The target is the Sigma 54 modulation protein / S30EA ribosomal protein from the Microgenomates group, or possibly one domain of it.

Target sequence: MGIMELVMRIGFLWSGLDNKKERREGVVRKRLMSLGRLLSNFSKESQRARVGIYKRERWGYRVKFEMELPGKKIFAEGKGKDLIKTVVEVREKVKRQIKGHVERLRGN

Starting nanobody, numbered sequentially rather than by an antibody scheme: QVQLQESGGGLVQAGGSLRLSCAASGSTFSIYSMGWYRQAPGKQRELVAVIHGGGILYADSVKGRFTISRDNAKNTVYLQMDSLRPEDTAVYYCNAINRYNYNDWYWGQGTQVTVSS

A model of the two together, with the target as the first chain:
Amino acid sequence: MGIMELVMRIGFLWSGLDNKKERREGVVRKRLMSLGRLLSNFSKESQRARVGIYKRERWGYRVKFEMELPGKKIFAEGKGKDLIKTVVEVREKVKRQIKGHVERLRGN
Amino acid sequence: QVQLQESGGGLVQAGGSLRLSCAASGSTFSIYSMGWYRQAPGKQRELVAVIHGGGILYADSVKGRFTISRDNAKNTVYLQMDSLRPEDTAVYYCNAINRYNYNDWYWGQGTQVTVSS
């Protein structure tokens, strides 16, 4: 025992990335799954994320993350020319929001 | 805008159970989550549980012993407290938490739970 179960479910929306190889969905999913440790005290029904990834030829990528938590709706977004770096930047914004939310709930 | 009334508190022996109720009147808009907090003498008020839709968060100290639930038809949230311990003794408060504005919280007046050893 001691193996972390994969509990967070991610629904992806892809725009401007019709070639599935360019999506690198497995890599993106793996990078976002690290958030699961912050969600372990929330029920499974709370551990559902929607992630939108939008590519434009001139701009690169826009990444949007949404999740419904008890007491707070989580939303973060970012833009960048590198898909994986942009995903990681959005993940860090989400991490801060989840930690801040738990701290706020516990400090009241 | 939101009025909350707790009930179901009382005196119970350690190992026993109680079920708290919180009736909400006014609008329990989709922007509010419902929760339970408690405050023991000499301590700060602490989180017990929060529920919104099917999503739930429990404090570590009550996980596995307490269950929060809701009945949308009755605008009522419940806290089933099992395997009670003397350290669960506190005034229990129901609250409504604005999911978009942390300054917009409503509180009930509290119900006393006393767990004797």
């Amino acid at each position: 025992m001691g193996i972390m179960e994969l509990v967070m479910r991610i629904g992806f929306l892809w725009s401007g990335l019709d070639n599935k190889k360019e999506r690198r969905e497995g890599v993106v999913r793996k990078r976002l799954m690290s958030l699961g440790r912050l969600l372990s005290n929330f029920s499974k029904e709370s551990q559902r994320a929607r992630v939108g990834i939008y590519k434009r030829e001139r701009w690169g990528y826009r990444v949007k993350f949404e999740m419904e938590l008890p007491g707070k709706k989580i939303f973060a977004e970012g833009k960048g020319k590198d898909l994986i770096k942009t995903v990681v930047e959005v993940r860090e914004k989400v991490k801060r929001q989840i930690k801040g939310h738990v701290e706020r709930l516990r400090g009241n | 805008q939101v009025q909350l009334q707790e009930s179901g508190g009382g005196l119970v022996q350690a190992g026993g159970s109680l079920r708290l109720s919180c009736a909400a009147s006014g609008s329990t808009f989709s922007i509010y989550s419902m929760g339970w907090y408690r405050q023991a003498p000499g301590k700060q008020r602490e989180l017990v549980a929060v529920i919104h839709g099917g999503g739930i968060l429990y404090a570590d100290s009550v996980k596995g012993r307490f269950t929060i639930s809701r009945d949308n038809a009755k605008n009522t949230v419940y806290l089933q407290m099992d395997s009670l311990r003397p350290e669960d003794t506190a005034v229990y408060y129901c609250n409504a938490i604005n999911r978009y504005n942390y300054n917009d919280w409503y509180w009930g007046q509290g119900t006393q739970v006393t767990v004797s050893s």

All structures and binding changes described here came from computational prediction, not laboratory measurement.

## Step 1: Position 58

Tyr58→Ile, in the binder's CDR2, was predicted to improve binding and became the incumbent. Tyrosine had only grazed the target's loop residue Asn41, whereas isoleucine hydrogen-bonded to it through the main chain. The β-branched side chain may have helped by favoring a suitable backbone shape.

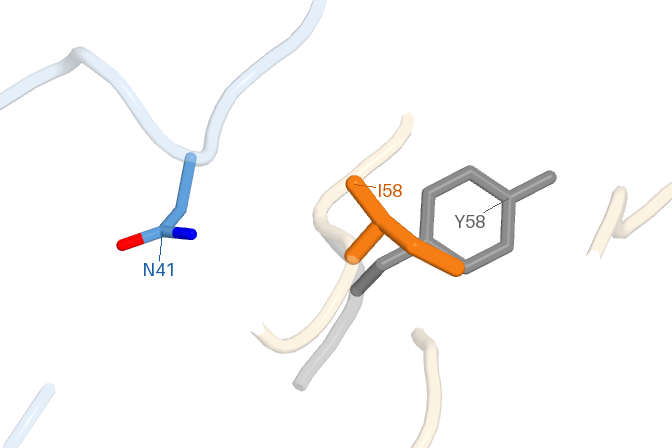
Tyr58→Ile beside target Asn41, with the old side chain gray, the new one orange and the target blue. Dashes in these pictures mark polar contacts in a single prediction; the text follows the consensus of the predictions, so the two can differ.

## Step 2: Position 33

The CDR1 mutation Ser33→Thr impaired predicted binding and was dropped. Threonine kept the hydrogen bond to the backbone of target Gly71 and added packing there, but binder Trp105 lost contact with target Leu105. The extra methyl group may have nudged the binder out of position.

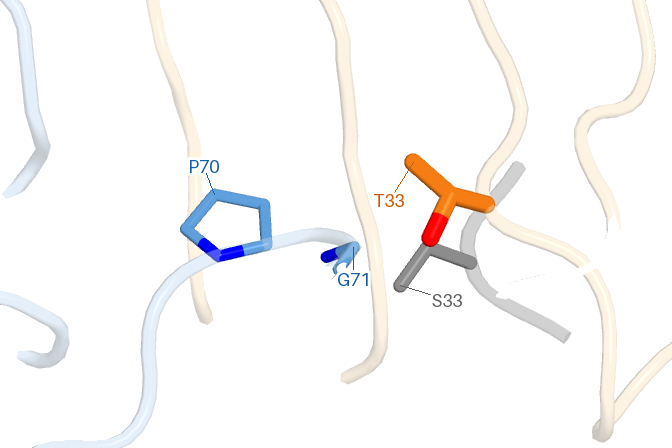
Ser33→Thr near target Pro70 and Gly71.

## Step 3: Positions 57 and 102

Together, Leu57→Glu in CDR2 and Tyr102→His in CDR3 were predicted to impair binding severely, leaving no reliable binding pose. Leucine had rested against target Asn41 and Phe42, and tyrosine against target Arg104. Burying a carboxylate beside Phe42 could be costly, although neither mutation was tested alone.

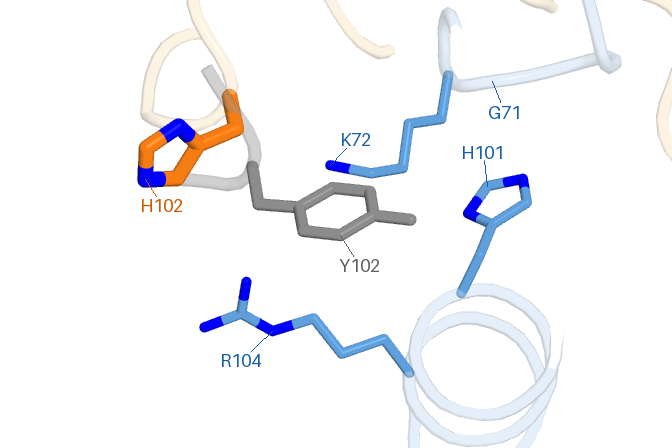
Tyr102→His laid onto the earlier pose, near target Gly71, Lys72, His101 and Arg104.

## Step 4: Positions 50 and 56

Val50→Met and Ile56→Val, both in CDR2, left predicted binding essentially unchanged and were not kept. Methionine covered target Pro70 and Leu105 as valine had. Val56 retained the backbone hydrogen bonds to target Ser43 but lost the one to Ser46. Both sites apparently tolerated a modest hydrophobic exchange.

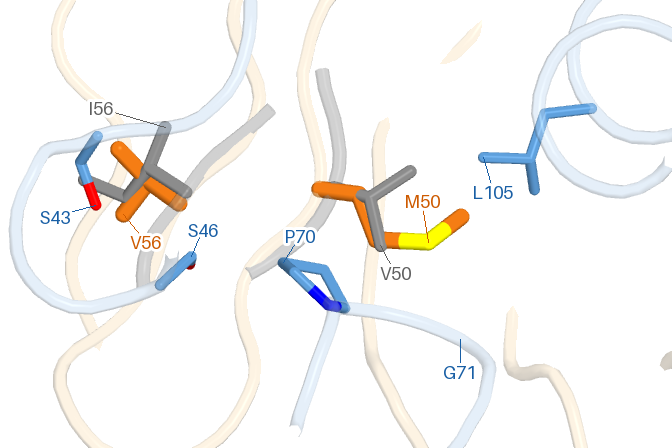
Ile56→Val and Val50→Met with target Ser43, Ser46, Pro70, Gly71 and Leu105.

## Step 5: Positions 54 and 55

The CDR2 pair Gly54→Lys and Gly55→Ala made little difference to predicted binding, so the incumbent stood. Both glycines had made only marginal contact. Lysine now lay against target Glu45, without a salt bridge, and alanine against Ser46 and Pro70. Binder His52 lost its own packing on Pro70, perhaps offsetting these additions.

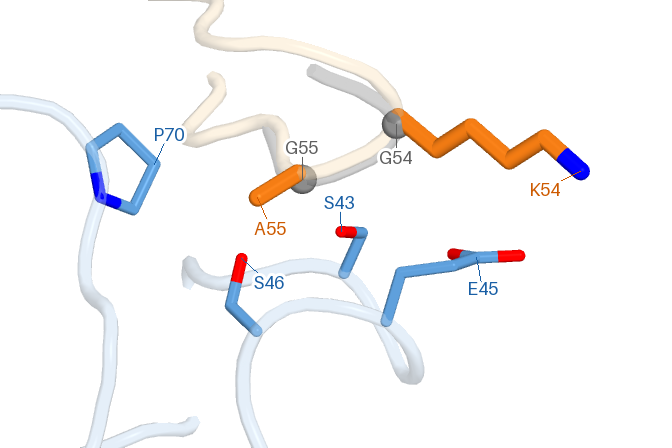
Gly55→Ala and Gly54→Lys with target Ser43, Glu45, Ser46 and Pro70.

## Step 6: Position 99

Arg99→Asp in CDR3 was predicted to impair binding sharply and was discarded. Arginine had formed a salt bridge with Glu68, on a target strand, and packed against Gly71. With aspartate the complex could not be modelled confidently, plausibly because two negative charges would face each other.

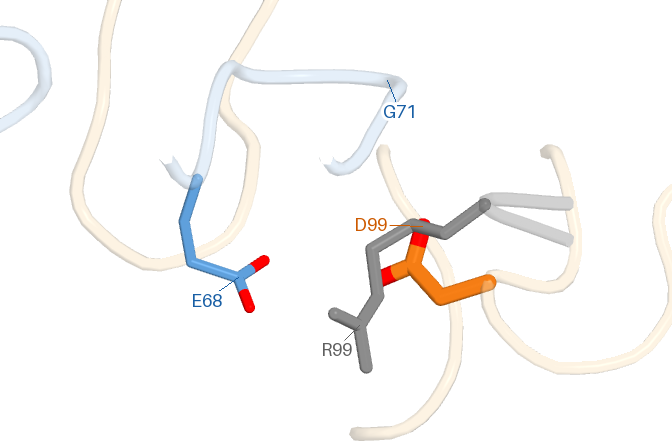
Arg99→Asp laid onto the earlier pose, beside target Glu68 and Gly71.

## Step 7: Position 98

Predicted binding held about level with Asn98→Val in CDR3, which was not adopted. Asparagine had brushed target Gly71, and valine made no consistent contact. Elsewhere, binder Tyr32 gained hydrogen bonds to the backbone of target Leu69 and Lys72, plus packing on Gly71. Binder Arg99 lost its salt bridge and Tyr102 its contact with target Arg104, suggesting a roughly even trade.

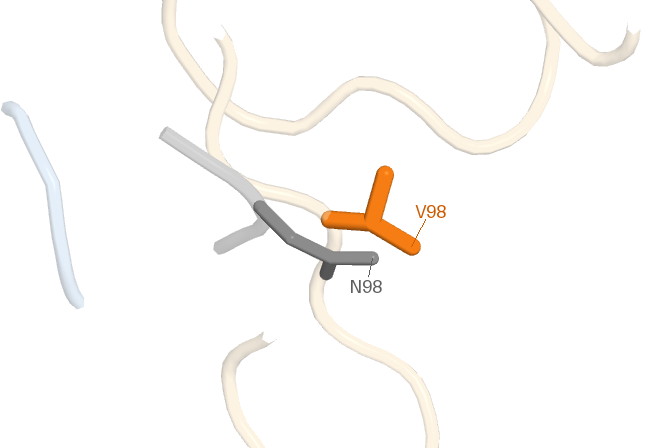
Asn98→Val, with no target residue close enough to be drawn.

## Step 8: Position 50

Val50→Arg greatly impaired predicted binding and was rejected. Valine had sat against the nonpolar side chains of target Pro70 and Leu105, while arginine yielded no dependable pose. Since methionine had fitted here, burying a charge was a likelier problem than length alone.

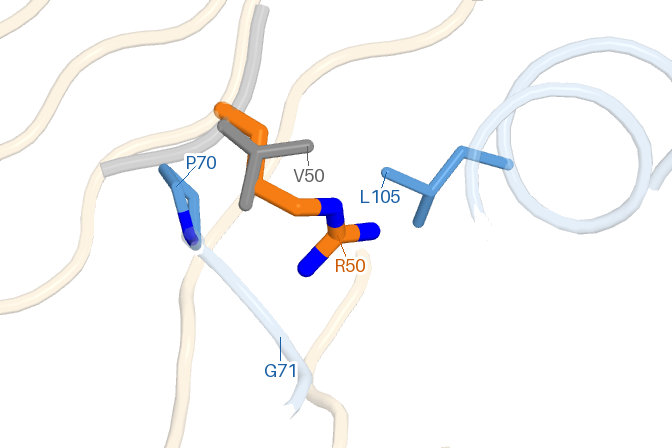
Val50→Arg near target Pro70, Gly71 and Leu105.

## Step 9: Position 52

With His52→Tyr in CDR2, binding was predicted to be much impaired, and the incumbent remained. Histidine had packed against target Pro70, but the tyrosine variant could not be placed with confidence. The larger ring may not have fitted against this loop.

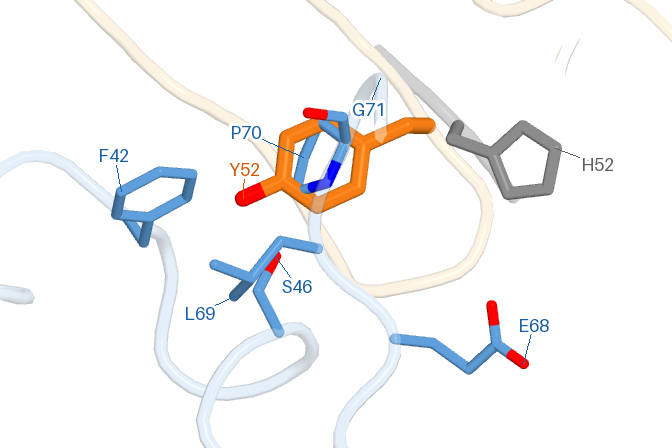
His52→Tyr laid onto the earlier pose, among target Phe42, Ser46 and Glu68 through Gly71.

## Step 10: Positions 99 and 102

Combining Arg99→Pro and Tyr102→Arg had no appreciable effect on predicted binding, and neither was retained. Proline gave up the salt bridge to target Glu68 but packed on Gly71 and Lys72 and made a main-chain hydrogen bond with Lys73. Arg102 kept the packing on target Arg104 and added a backbone hydrogen bond, though it brought like charges together. Binder Ile97 also gained packing on Gly71. The salt bridge therefore seemed replaceable.

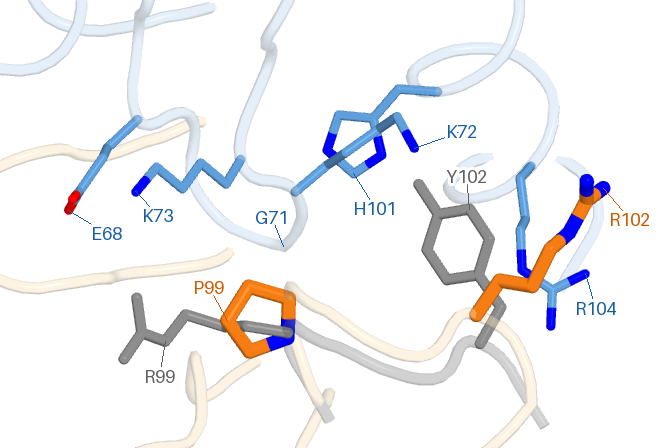
Arg99→Pro and Tyr102→Arg with target Glu68, Gly71, Lys72, Lys73, His101 and Arg104.

## Step 11: Position 57

Leu57→Phe was predicted to improve binding substantially, making it the new incumbent. Phenylalanine packed against target Asn41 and Phe42, just as leucine had, so the contact partners alone did not explain the gain. A broad aromatic ring may have filled the space beside Phe42 more snugly.

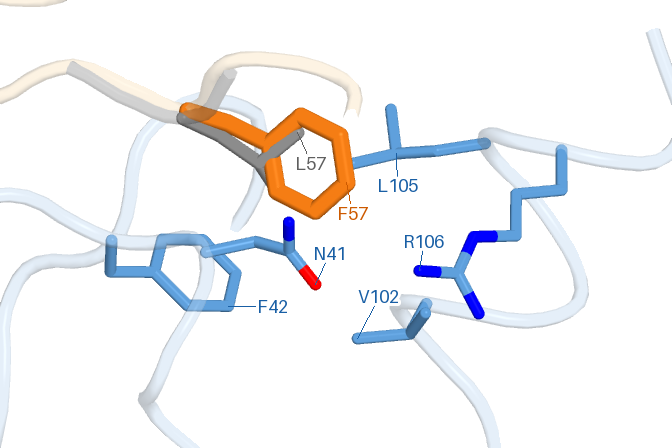
Leu57→Phe among target Asn41, Phe42, Val102, Leu105 and Arg106.

## Step 12: Positions 56 and 57

Ile56→Glu with Phe57→Trp heavily impaired predicted binding, and both were set aside. Isoleucine's backbone had bonded to target Ser43 and Ser46, and phenylalanine had covered Asn41 and Phe42. No credible pose remained. Glutamate might have disturbed that backbone pairing, or tryptophan might have been too bulky; this step could not separate the two.

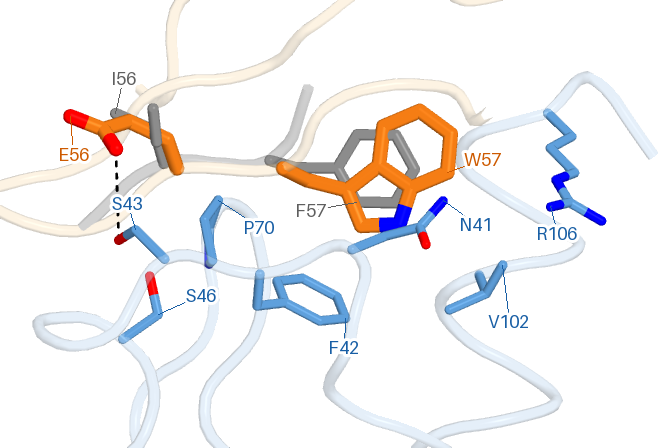
Ile56→Glu and Phe57→Trp with target Asn41, Phe42, Ser43, Ser46, Pro70, Val102 and Arg106.

## Step 13: Positions 55 and 97

Gly55→Leu in CDR2 and Ile97→Thr in CDR3 together improved predicted binding and were carried forward. Where glycine had scarcely reached the target, leucine packed against Glu45 and Ser46 on a helix and against Glu68, Leu69 and Pro70. Position 97 stayed peripheral, its faint contact moving from target Gly71 and Leu105 to Asn108.

Binder Phe57 gained packing on target Leu105, while binder Tyr37 and Tyr102 gained hydrogen bonds to target Asn108 and Gly71, respectively. Binder Ser33 and Ile56 lost their bonds to Gly71 and Ser46, and binder Val50 left Pro70. Leucine filling empty space was a plausible explanation, but its contribution was not isolated.

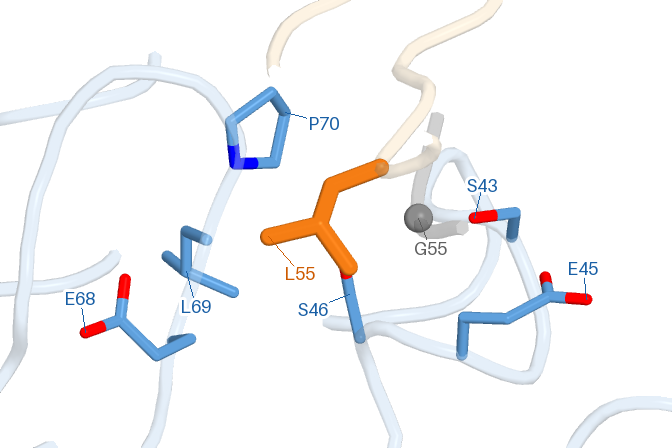
Gly55→Leu among target Ser43, Glu45, Ser46, Glu68, Leu69 and Pro70.

## Step 14: Position 57

On its own, Phe57→Trp was predicted to impair binding, and phenylalanine stayed. The incumbent's ring spanned target Asn41, Phe42, Val102 and Leu105. Tryptophan kept the loop contacts but lost the helix residues Val102 and Leu105, suggesting that the larger ring seated poorly. A new hydrogen bond from binder Thr97 to target Asn108 did not make up the difference.

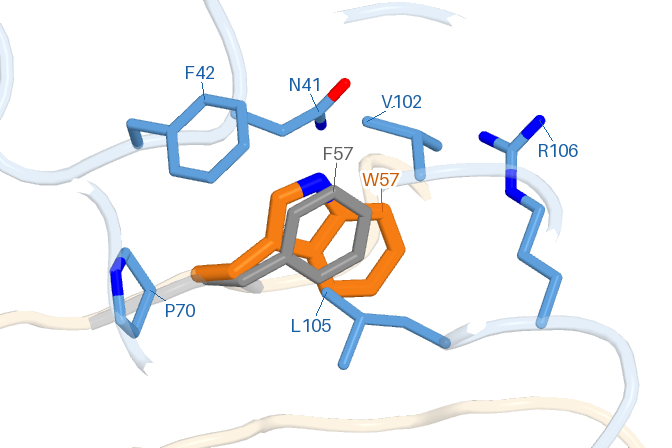
Phe57→Trp among target Asn41, Phe42, Pro70, Val102, Leu105 and Arg106.

## Step 15: Positions 55 and 57

The reversions Leu55→Gly and Phe57→Leu were predicted to impair binding drastically and were not kept. They removed the leucine lying against target Ser46 and Pro70 and the ring bridging Phe42 and Leu105, leaving no trustworthy pose. This variant differed from the step 1 design only by Thr97, which suggested that threonine was no benefit by itself.

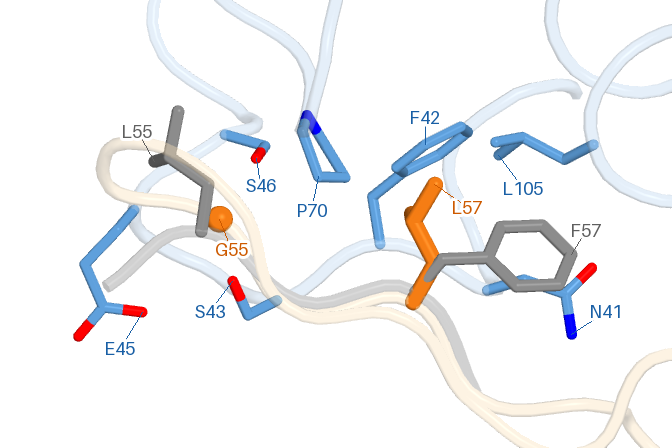
Phe57→Leu and Leu55→Gly laid onto the earlier pose, near target Asn41, Phe42, Ser43, Glu45, Ser46, Pro70 and Leu105.

## Step 16: Positions 55 and 58

Pairing Leu55→Gly with Ile58→Arg impaired predicted binding by a wide margin, so the incumbent held. Glycine only skimmed target Ser43, Ser46 and Pro70, while Arg58 preserved the backbone hydrogen bonds to target Asn41. Binder Ser33 and Ile56 recovered their earlier hydrogen bonds, and binder Trp105 gained packing on target Asn108. Losing leucine's packing was the most visible cost, though arginine may have contributed.

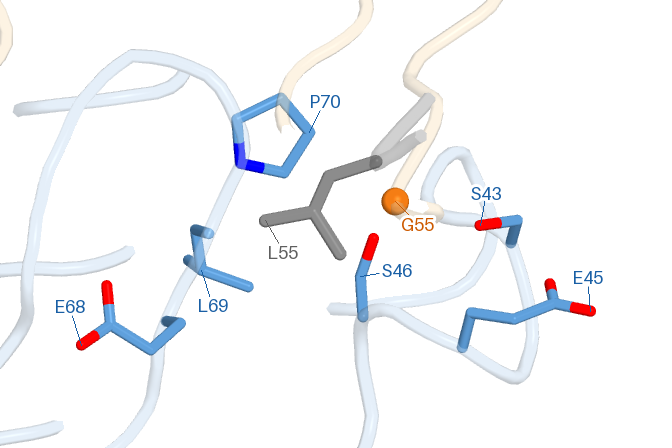
Leu55→Gly among target Ser43, Glu45, Ser46, Glu68, Leu69 and Pro70.

## The resulting design

The best design came from step 13 and carried Gly55→Leu, Leu57→Phe, Tyr58→Ile and Ile97→Thr. It was predicted to bind far better than the starting nanobody, with a confidently modelled interface.

Final sequence: QVQLQESGGGLVQAGGSLRLSCAASGSTFSIYSMGWYRQAPGKQRELVAVIHGGLIFIADSVKGRFTISRDNAKNTVYLQMDSLRPEDTAVYYCNATNRYNYNDWYWGQGTQVTVSS

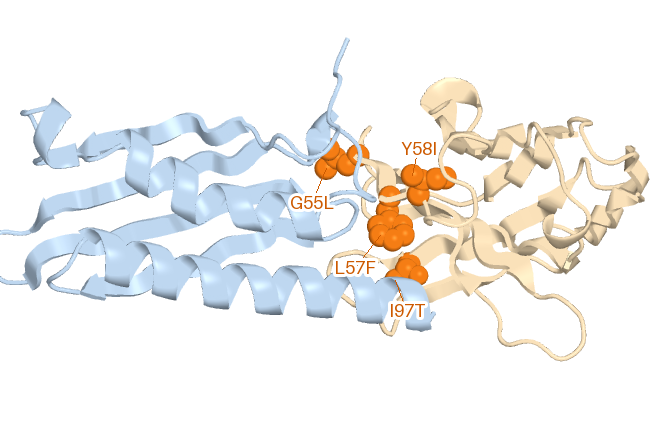
The final complex, with the target pale blue, the binder pale orange and side chains that differ from the start as orange spheres.

## What the predictions favored

The predictions favored a CDR2 that combined backbone pairing with well-fitted hydrophobic side chains. Binder position 57 did best with phenylalanine, between target Asn41, Phe42, Val102 and Leu105. Leucine at 55, against the target's Glu45–Ser46 and Glu68–Pro70 segments, was also favored, though only tested alongside Thr97. Binder positions 56 and 58 bonded through their backbones to target Ser43 and Asn41, and isoleucine suited both. Position 50 accepted valine or methionine beside target Leu105, and histidine suited position 52 against Pro70.

CDR3 was more adaptable, since Arg99's salt bridge to target Glu68 could be traded for other contacts. Framework residues completed the interface, with binder Tyr37, Arg45, Leu47 and Trp107 around the target's C-terminus, and Asp60 and Lys63 at target Asn41 and Ser40.

The predictions argued against arginine at binder position 50, aspartate at 99, and the extra bulk of threonine at 33, tyrosine at 52 or tryptophan at 57. Glutamate at 56 or 57 and a return to glycine at 55 also looked best avoided, although that evidence came only from paired mutations.